The target was a DUF982 domain-containing protein from the Rhizobium/Agrobacterium group.

Target sequence: MSVVVTTSASWRAPVLIRIGFGSSEAVRSPSEALDYLVERWPREVGDHHKIALHKCLVATTGAIPVEVAREAFISAAIEAYVLA

Starting minibinder: MKKKKKKKKEEEEEEEYMREALRLLIEILLEHILAWLKNKKMSKEELKKAVKKTFNEKRKKLGGKSDDGYIDEIIDLTIDDLMN

Backbone model:
């Protein structure tokens, strides 16, 4: 039986987002994405915000591939109008 | 107008509560999921109940209000994504 490794692997390519009027910011991993989803996300959250939260959380535990969480985060960023 | 200022304060308080609730939730979920992955002593349904119980107990310290099931849905989605 393989041991689940909880390494914080980065995405192959960052997701570029822009919140408010500042410069684009690169989000490089599910754990980094969780910080944005909780601390910096626009106040009107929707279905894709929920999906991104749980996918990034599960990916942080190592239970799913980090690239699955990347797709979910992109969808949430589109929903929130923050995808750069 | 006086009611506009009071409504803005209530909105800010609700936003801060949600951030605190999400921070707490992520901490609880990671802790429980990582432990569950090591031993898998309980079913997914038992894990959901344990996380929800722990969250509700700790939420009372935040002065907590019910969040209309947004938190419960994140818990359910996250745990359902775990293997087996």
């Amino acid at each position: 039986m393989s041991v689940v490794v909880t390494t914080s692997a980065s995405w192959r390519a960052p997701v570029l987002i822009r919140i408010g009027f500042g410069s684009s910011e690169a989000v490089r991993s599910p754990s980094e994405a969780l910080d944005y989803l909780v601390e910096r996300w626009p106040r009107e959250v929707g279905d894709h915000h929920k999906i991104a939260l749980h996918k990034c959380l599960v990916a942080t535990t190592g239970a799913i591939p980090v690239e699955v969480a990347r797709e979910a985060f992109i969808s949430a960023a589109i929903e929130a109008y923050v995808l750069a | 107008m006086k009611k506009k200022k009071k409504k803005k304060k209530e909105e800010e308080e609700e936003e801060e509560y949600m951030r605190e609730a999400l921070r707490l939730l992520i901490e609880i979920l990671l802790e429980h999921i990582l432990a569950w992955l090591k031993n898998k002593k309980m079913s997914k349904e038992e894990l959901k109940k344990a996380v929800k119980k722990t969250f509700n107990e700790k939420r009372k310290k935040l002065g907590g209000k019910s969040d209309d099931g947004y938190i419960d849905e994140i818990i359910d989605l996250t745990i359902d994504d775990l293997m087996n």

Nothing here was measured in an experiment: the structures and binding outcomes are all predictions.

In the first step, Y17D and L34K, predicted binding to the target was preserved. Both positions lay on the binder's helix 1. Position 17 had no lasting contact as tyrosine or aspartate. At 34, leucine had rested against target T61, whereas lysine lay against target V5. Neither original side chain seemed essential, and the starting design remained the incumbent, the best so far.

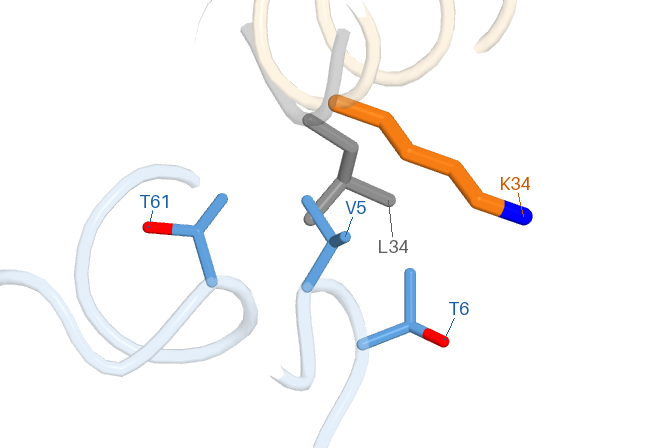
Binder L34K with target V5, T6 and T61, with the old side chain in gray, the new one in orange and target residues in blue. Only one of the repeated predictions is pictured each time, with dashes for its possible hydrogen bonds; the text counts only contacts that most of the models share.

The computed outcome of L22V with L37A was a large loss of binding. On helix 1, L22 had spanned target V38 and L53, but the shorter valine reached only L53. A37 gave up a faint touch on target T61. The shrunken hydrophobic contact at 22 was the likelier cause, though the pairing left that unproven. Both replacements were dropped.

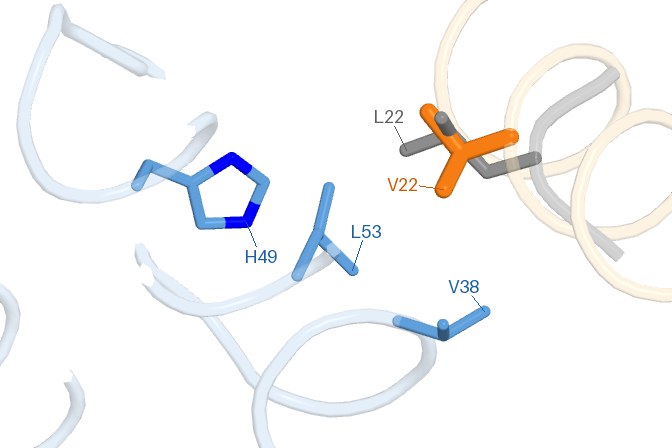
Binder L22V with target V38, H49 and L53.

M18F with L37Q was worth a look, because it improved modelled binding. M18 had made no steady contact, while phenylalanine lay against target R43 and V45, a loop surface where a flat ring could plausibly cover both arginine and valine. Q37 only grazed target T61, as leucine had. Binder R19 and Y70 also gained hydrogen bonds to the target backbone, at W41 and G46 respectively. Both replacements entered the incumbent.

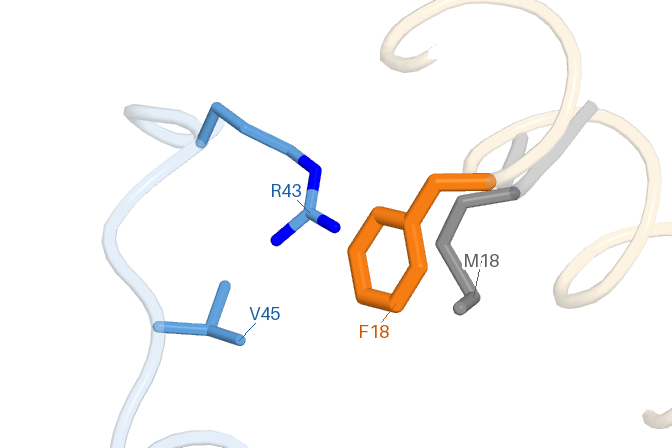
Binder M18F with target R43 and V45.

The variant with F18Y and L77I was predicted to bind less tightly than the incumbent. Tyrosine at 18 kept target R43 but lost V45, while position 77, on helix 3, met target K50 and H54 as before. Perhaps the added hydroxyl suited the nonpolar valine poorly. The pair was set aside.

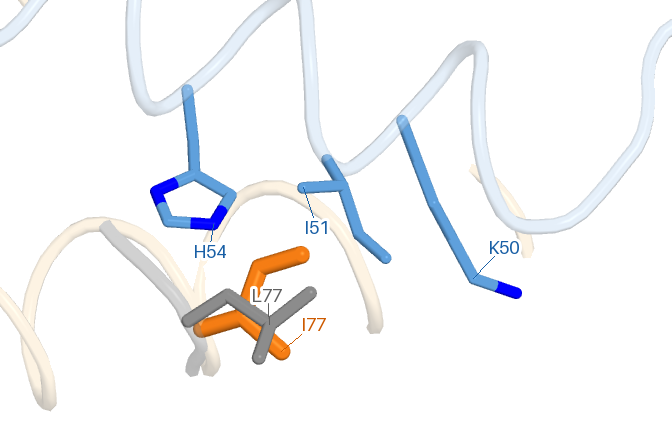
Binder L77I with target K50, I51 and H54.

Under E73M and L77F, both on helix 3, computed binding was preserved. Methionine still lay along target K50 but could not form glutamate's salt bridge, and F77 kept target H54 while leaving K50. That salt bridge therefore looked dispensable, at least in this pairing. The incumbent stood.

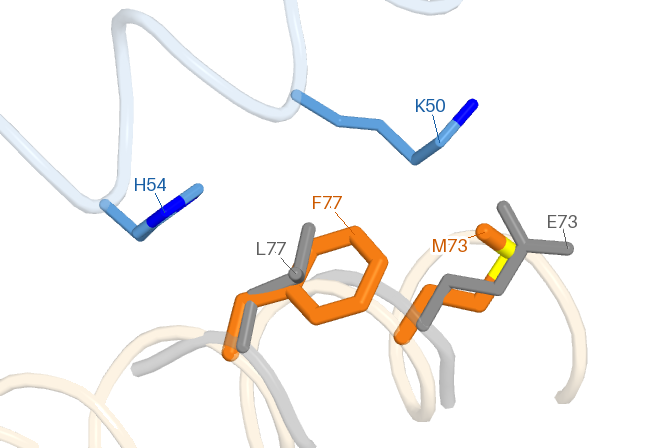
Binder L77F and E73M with target K50 and H54.

The predicted outcome of R23I with L77F was a loss of binding. On helix 1, R23 had formed a salt bridge with target E39; isoleucine offered only a nonpolar contact with target V38. F77 behaved as in the previous step, where it had been tolerated, so suspicion fell on the missing charge pair. Neither replacement was kept.

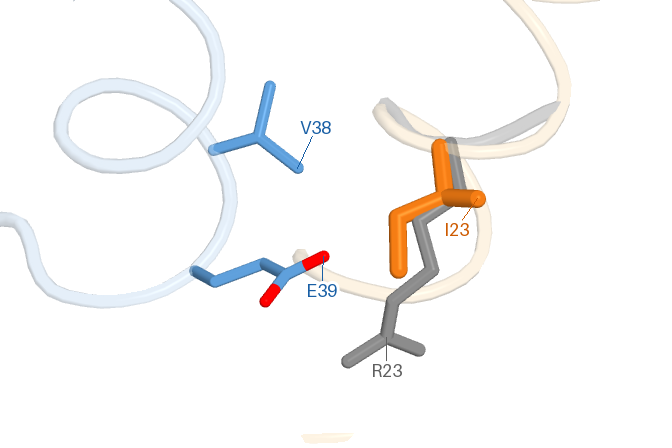
Binder R23I with target V38 and E39.

E15I with I74L deserved a look, because it did not move predicted binding. Position 15 stayed against target R43. On helix 3, leucine at 74 added target L53 and H54 to the contact with K50. However, binder F18 slipped off target R43, and binder Y70 lost its hydrogen bond to target G46. Gains and losses may have cancelled, and the incumbent remained.

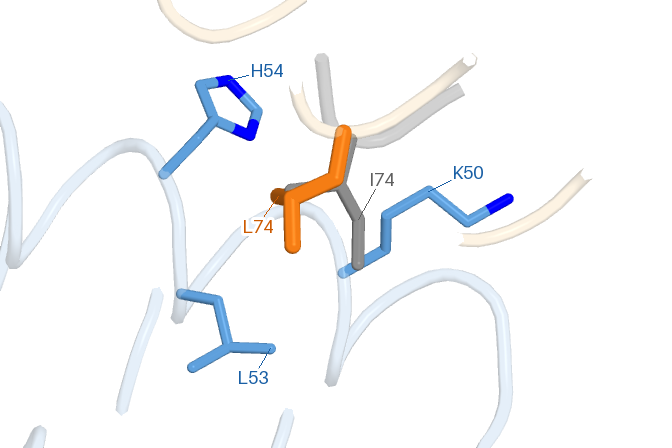
Binder I74L with target K50, L53 and H54.

Taken as a pair, Y70E and L77S were expected to bind less tightly than the incumbent. Y70, on helix 3, had nestled against target V45, H49 and K50, hydrogen bonding to H49 and to the backbone of G46 and K50. Glutamate merely brushed V45 and K50, and the small S77 retained only target H54. Losing a ring that supplied both packing and hydrogen bonds probably mattered, and the pair was discarded.

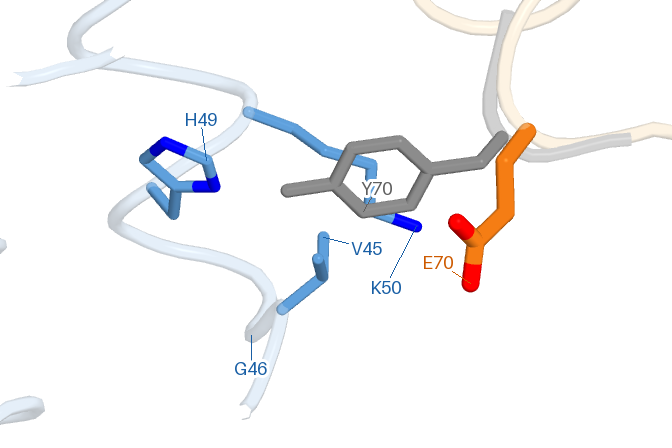
Binder Y70E with target V45, G46, H49 and K50.

Modelled binding under Y70W and L82K was severely impaired. Tryptophan, though aromatic, scarcely reached target V45 and made none of tyrosine's hydrogen bonds. Near the end of helix 3, K82 gained a hydrogen bond to target T61 and packing against A63, both of which leucine had only skimmed. With the previous step, this suggested that the site at 70 needed tyrosine's particular shape and hydroxyl, although a cost from the lysine could not be excluded. The incumbent held.

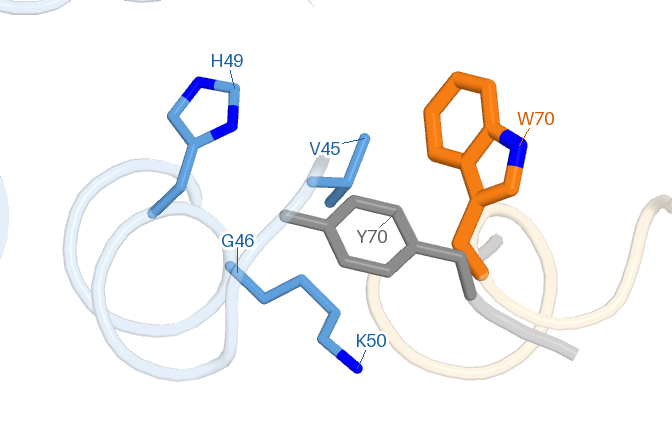
Binder Y70W with target V45, G46, H49 and K50.

The outcome of K40E with I74F was a predicted loss of binding. Position 40, in a binder loop, had no steady contact with either charge. F74 traded target K50 for L53 and H54, while binder F18 lost both target R43 and V45. The bulky ring may have shifted the way the helices sat on the target. Neither replacement went forward.

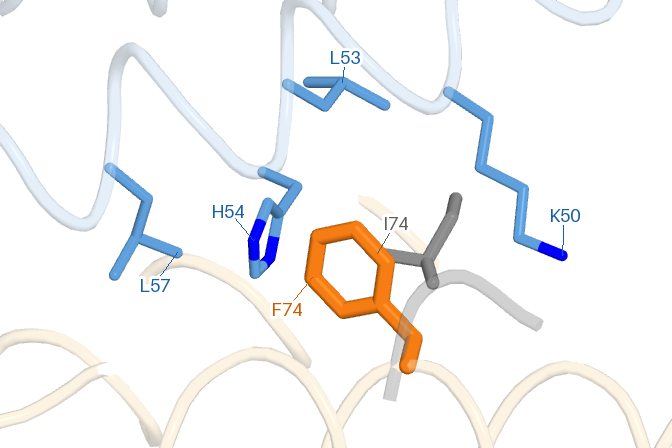
Binder I74F with target K50, L53, H54 and L57.

I33R with E73G merited a look, because it impaired computed binding. On helix 1, arginine kept isoleucine's contact with target T61 and added a hydrogen bond to its backbone. Glycine at 73 lost the salt bridge and nearly all contact with target K50. Since methionine had been tolerated there, lost packing or glycine's tendency to loosen a helix seemed likelier causes than lost charge, though R33 may have contributed. The incumbent was unchanged.

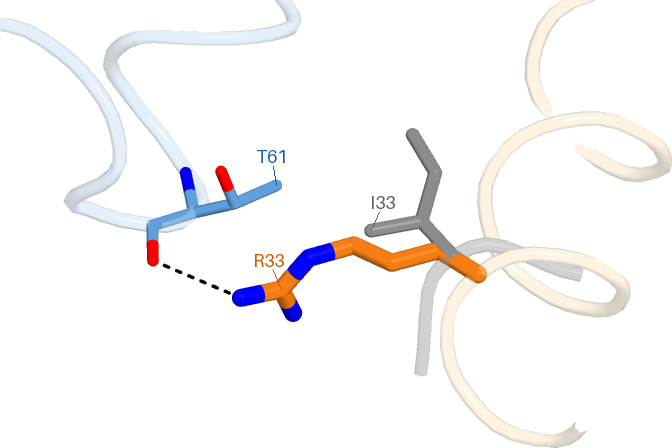
Binder I33R with target T61.

The variant with E14D and L34F, both on helix 1, was predicted to bind more tightly than the incumbent. Aspartate kept glutamate's salt bridge to target R43, and position 34 had no steady contact before or after. Binder T78 gained contact with target V58, but the contacts did not really explain the result. Both replacements were carried forward.

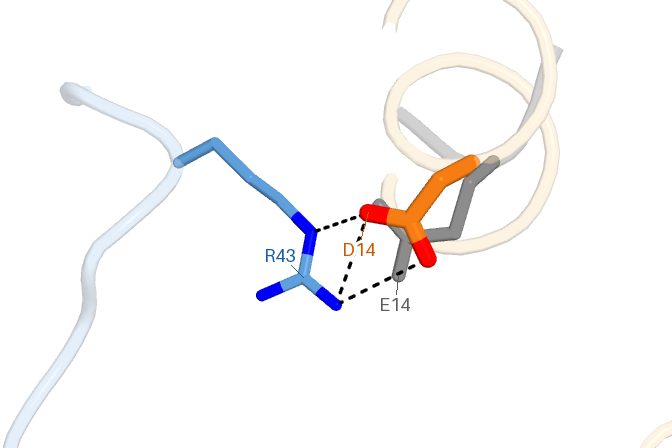
Binder E14D with target R43.

Under R19K and I33E, predicted binding was greatly impaired. R19 had hydrogen bonded to the target backbone at V38 and W41; lysine bonded to that of E39 instead. Arginine's broad guanidinium group can bridge separate carbonyls, which lysine may have been unable to match. E33 also put a charge where isoleucine had lightly touched target L57 and T61, and binder D14 lost its salt bridge to target R43. Either replacement could have been costly, and both were dropped.

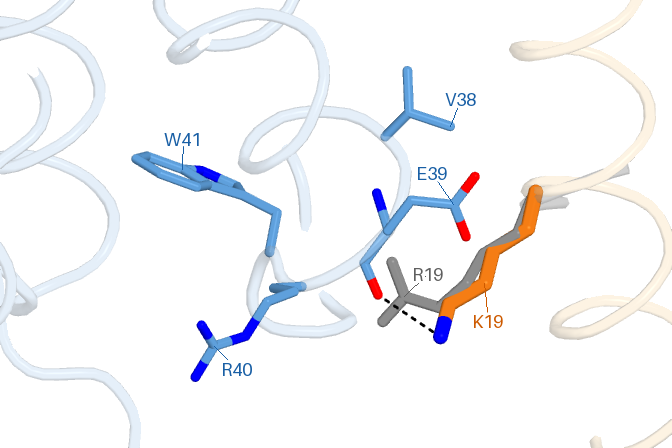
Binder R19K with target V38, E39, R40 and W41.

The modelled outcome of D81S with L82V was a gain in binding. At the end of helix 3, serine gave up aspartate's salt bridge to target K55 but kept the hydrogen bond to H54 and the contact with V58. Valine settled against target V58 and T61, which leucine had only grazed. On helix 1, I26 gained target L34, L30 gained target T60, and Q37 hydrogen bonded to the backbone of target T61, although some contacts elsewhere were lost. The smaller side chains may have let this end of the binder sit closer. This became the incumbent.

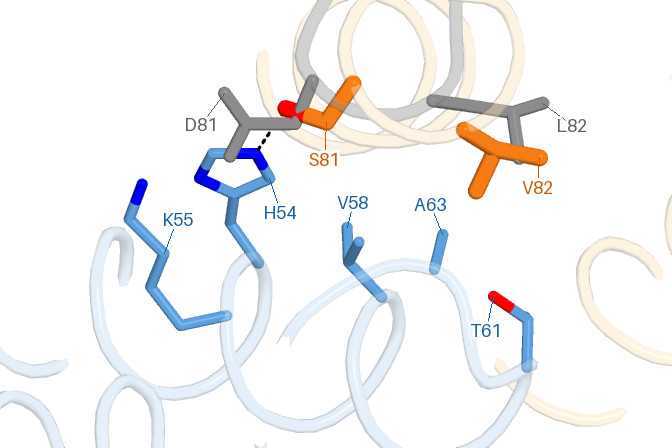
Binder D81S and L82V with target H54, K55, V58, T61 and A63.

A21G with I74V was worth a look, because it left computed binding about where it was. Position 21, on helix 1, had no steady contact in either form. Valine at 74 lost target K50 but kept L53, apparently enough for this hydrophobic spot. The incumbent stayed.

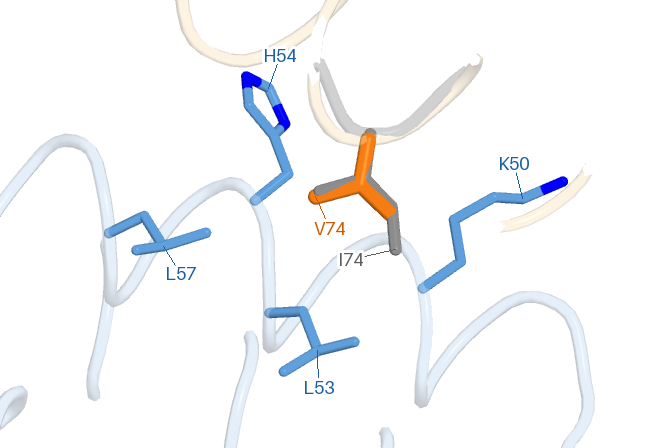
Binder I74V with target K50, L53, H54 and L57.

The variant with E27K and I74V was expected to bind about as tightly as the incumbent. The charge reversal on helix 1 involved no lasting target contact. V74 here met target L53 and H54, while binder S81 and the backbone of L77 lost their hydrogen bonds to that histidine at no evident cost. Valine again seemed tolerated, but the pair was not adopted.

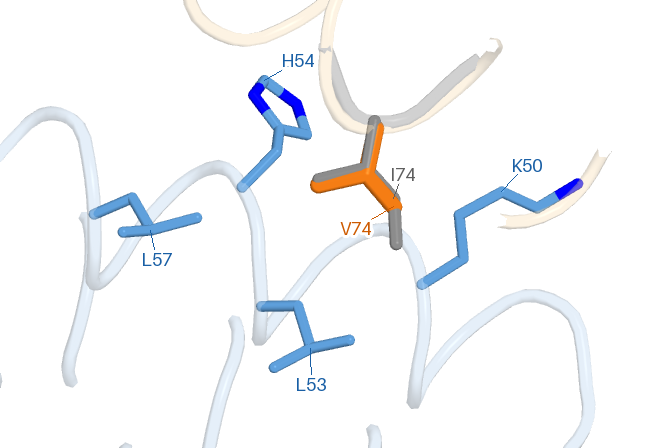
Binder I74V alongside target K50, L53, H54 and L57.

Predicted binding under D68V and G69S was preserved. Both positions lay early in helix 3, and neither engaged the target before or after. Neighbouring binder D67 gained a salt bridge to target R43 without apparent benefit, so the incumbent was retained.

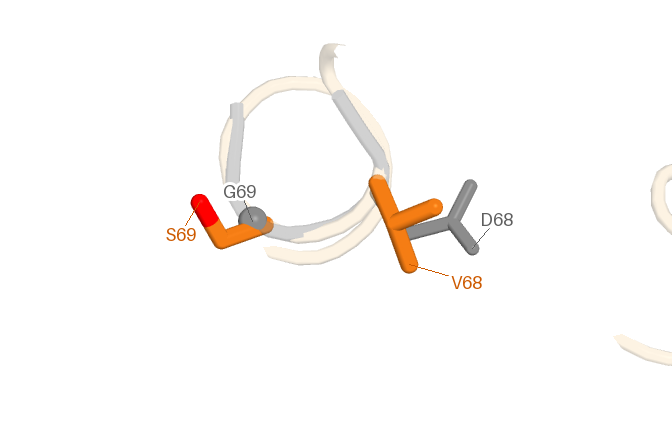
Binder D68V and G69S, with no target residue near enough to be drawn.

The best design overall thus carried E14D, M18F, L34F, L37Q, D81S and L82V. It was predicted to bind far better than the start, with a confidently modelled interface in which binder F34 now rested against target V3 and T61.

Final sequence: MKKKKKKKKEEEEDEEYFREALRLLIEILLEHIFAWQKNKKMSKEELKKAVKKTFNEKRKKLGGKSDDGYIDEIIDLTIDSVMN

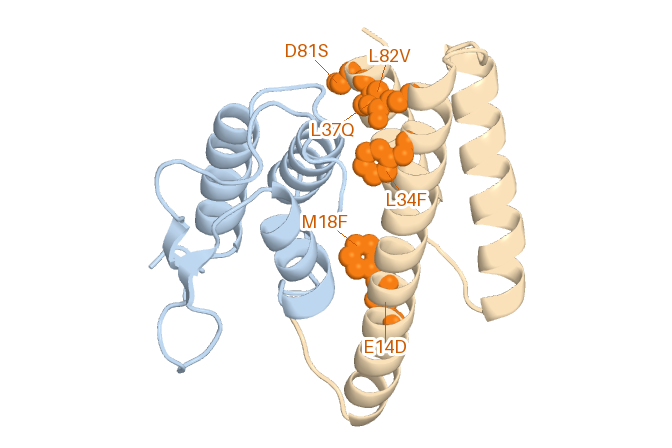
The whole final complex, with the target in pale blue, the binder in pale orange and side chains that differ from the start as orange spheres.

So what did this target want? Replacements came in pairs, so preferences at single positions remained inferences. On binder helix 1, the predictions favored phenylalanine at 18 against target R43 and V45, arginine at 19 for the target backbone from V38 to W41, leucine at 22 across target V38 and L53, and arginine at 23 opposite target E39. An acidic residue at 14 paired with target R43, and nonpolar residues at 26, 30, 33 and 34 covered the target surface around L57, T60 and T61.

On helix 3, they favored tyrosine at 70 beside target H49, an aliphatic residue at 74 near target K50 and L53, and compact serine and valine at 81 and 82 by target V58. Salt bridges from binder 73 and 81 appeared optional. The predictions argued against shortening 22, giving up either arginine, or placing tyrosine at 18, glutamate or tryptophan at 70, or phenylalanine at 74, and less clearly against glycine at 73 or a charge at 33.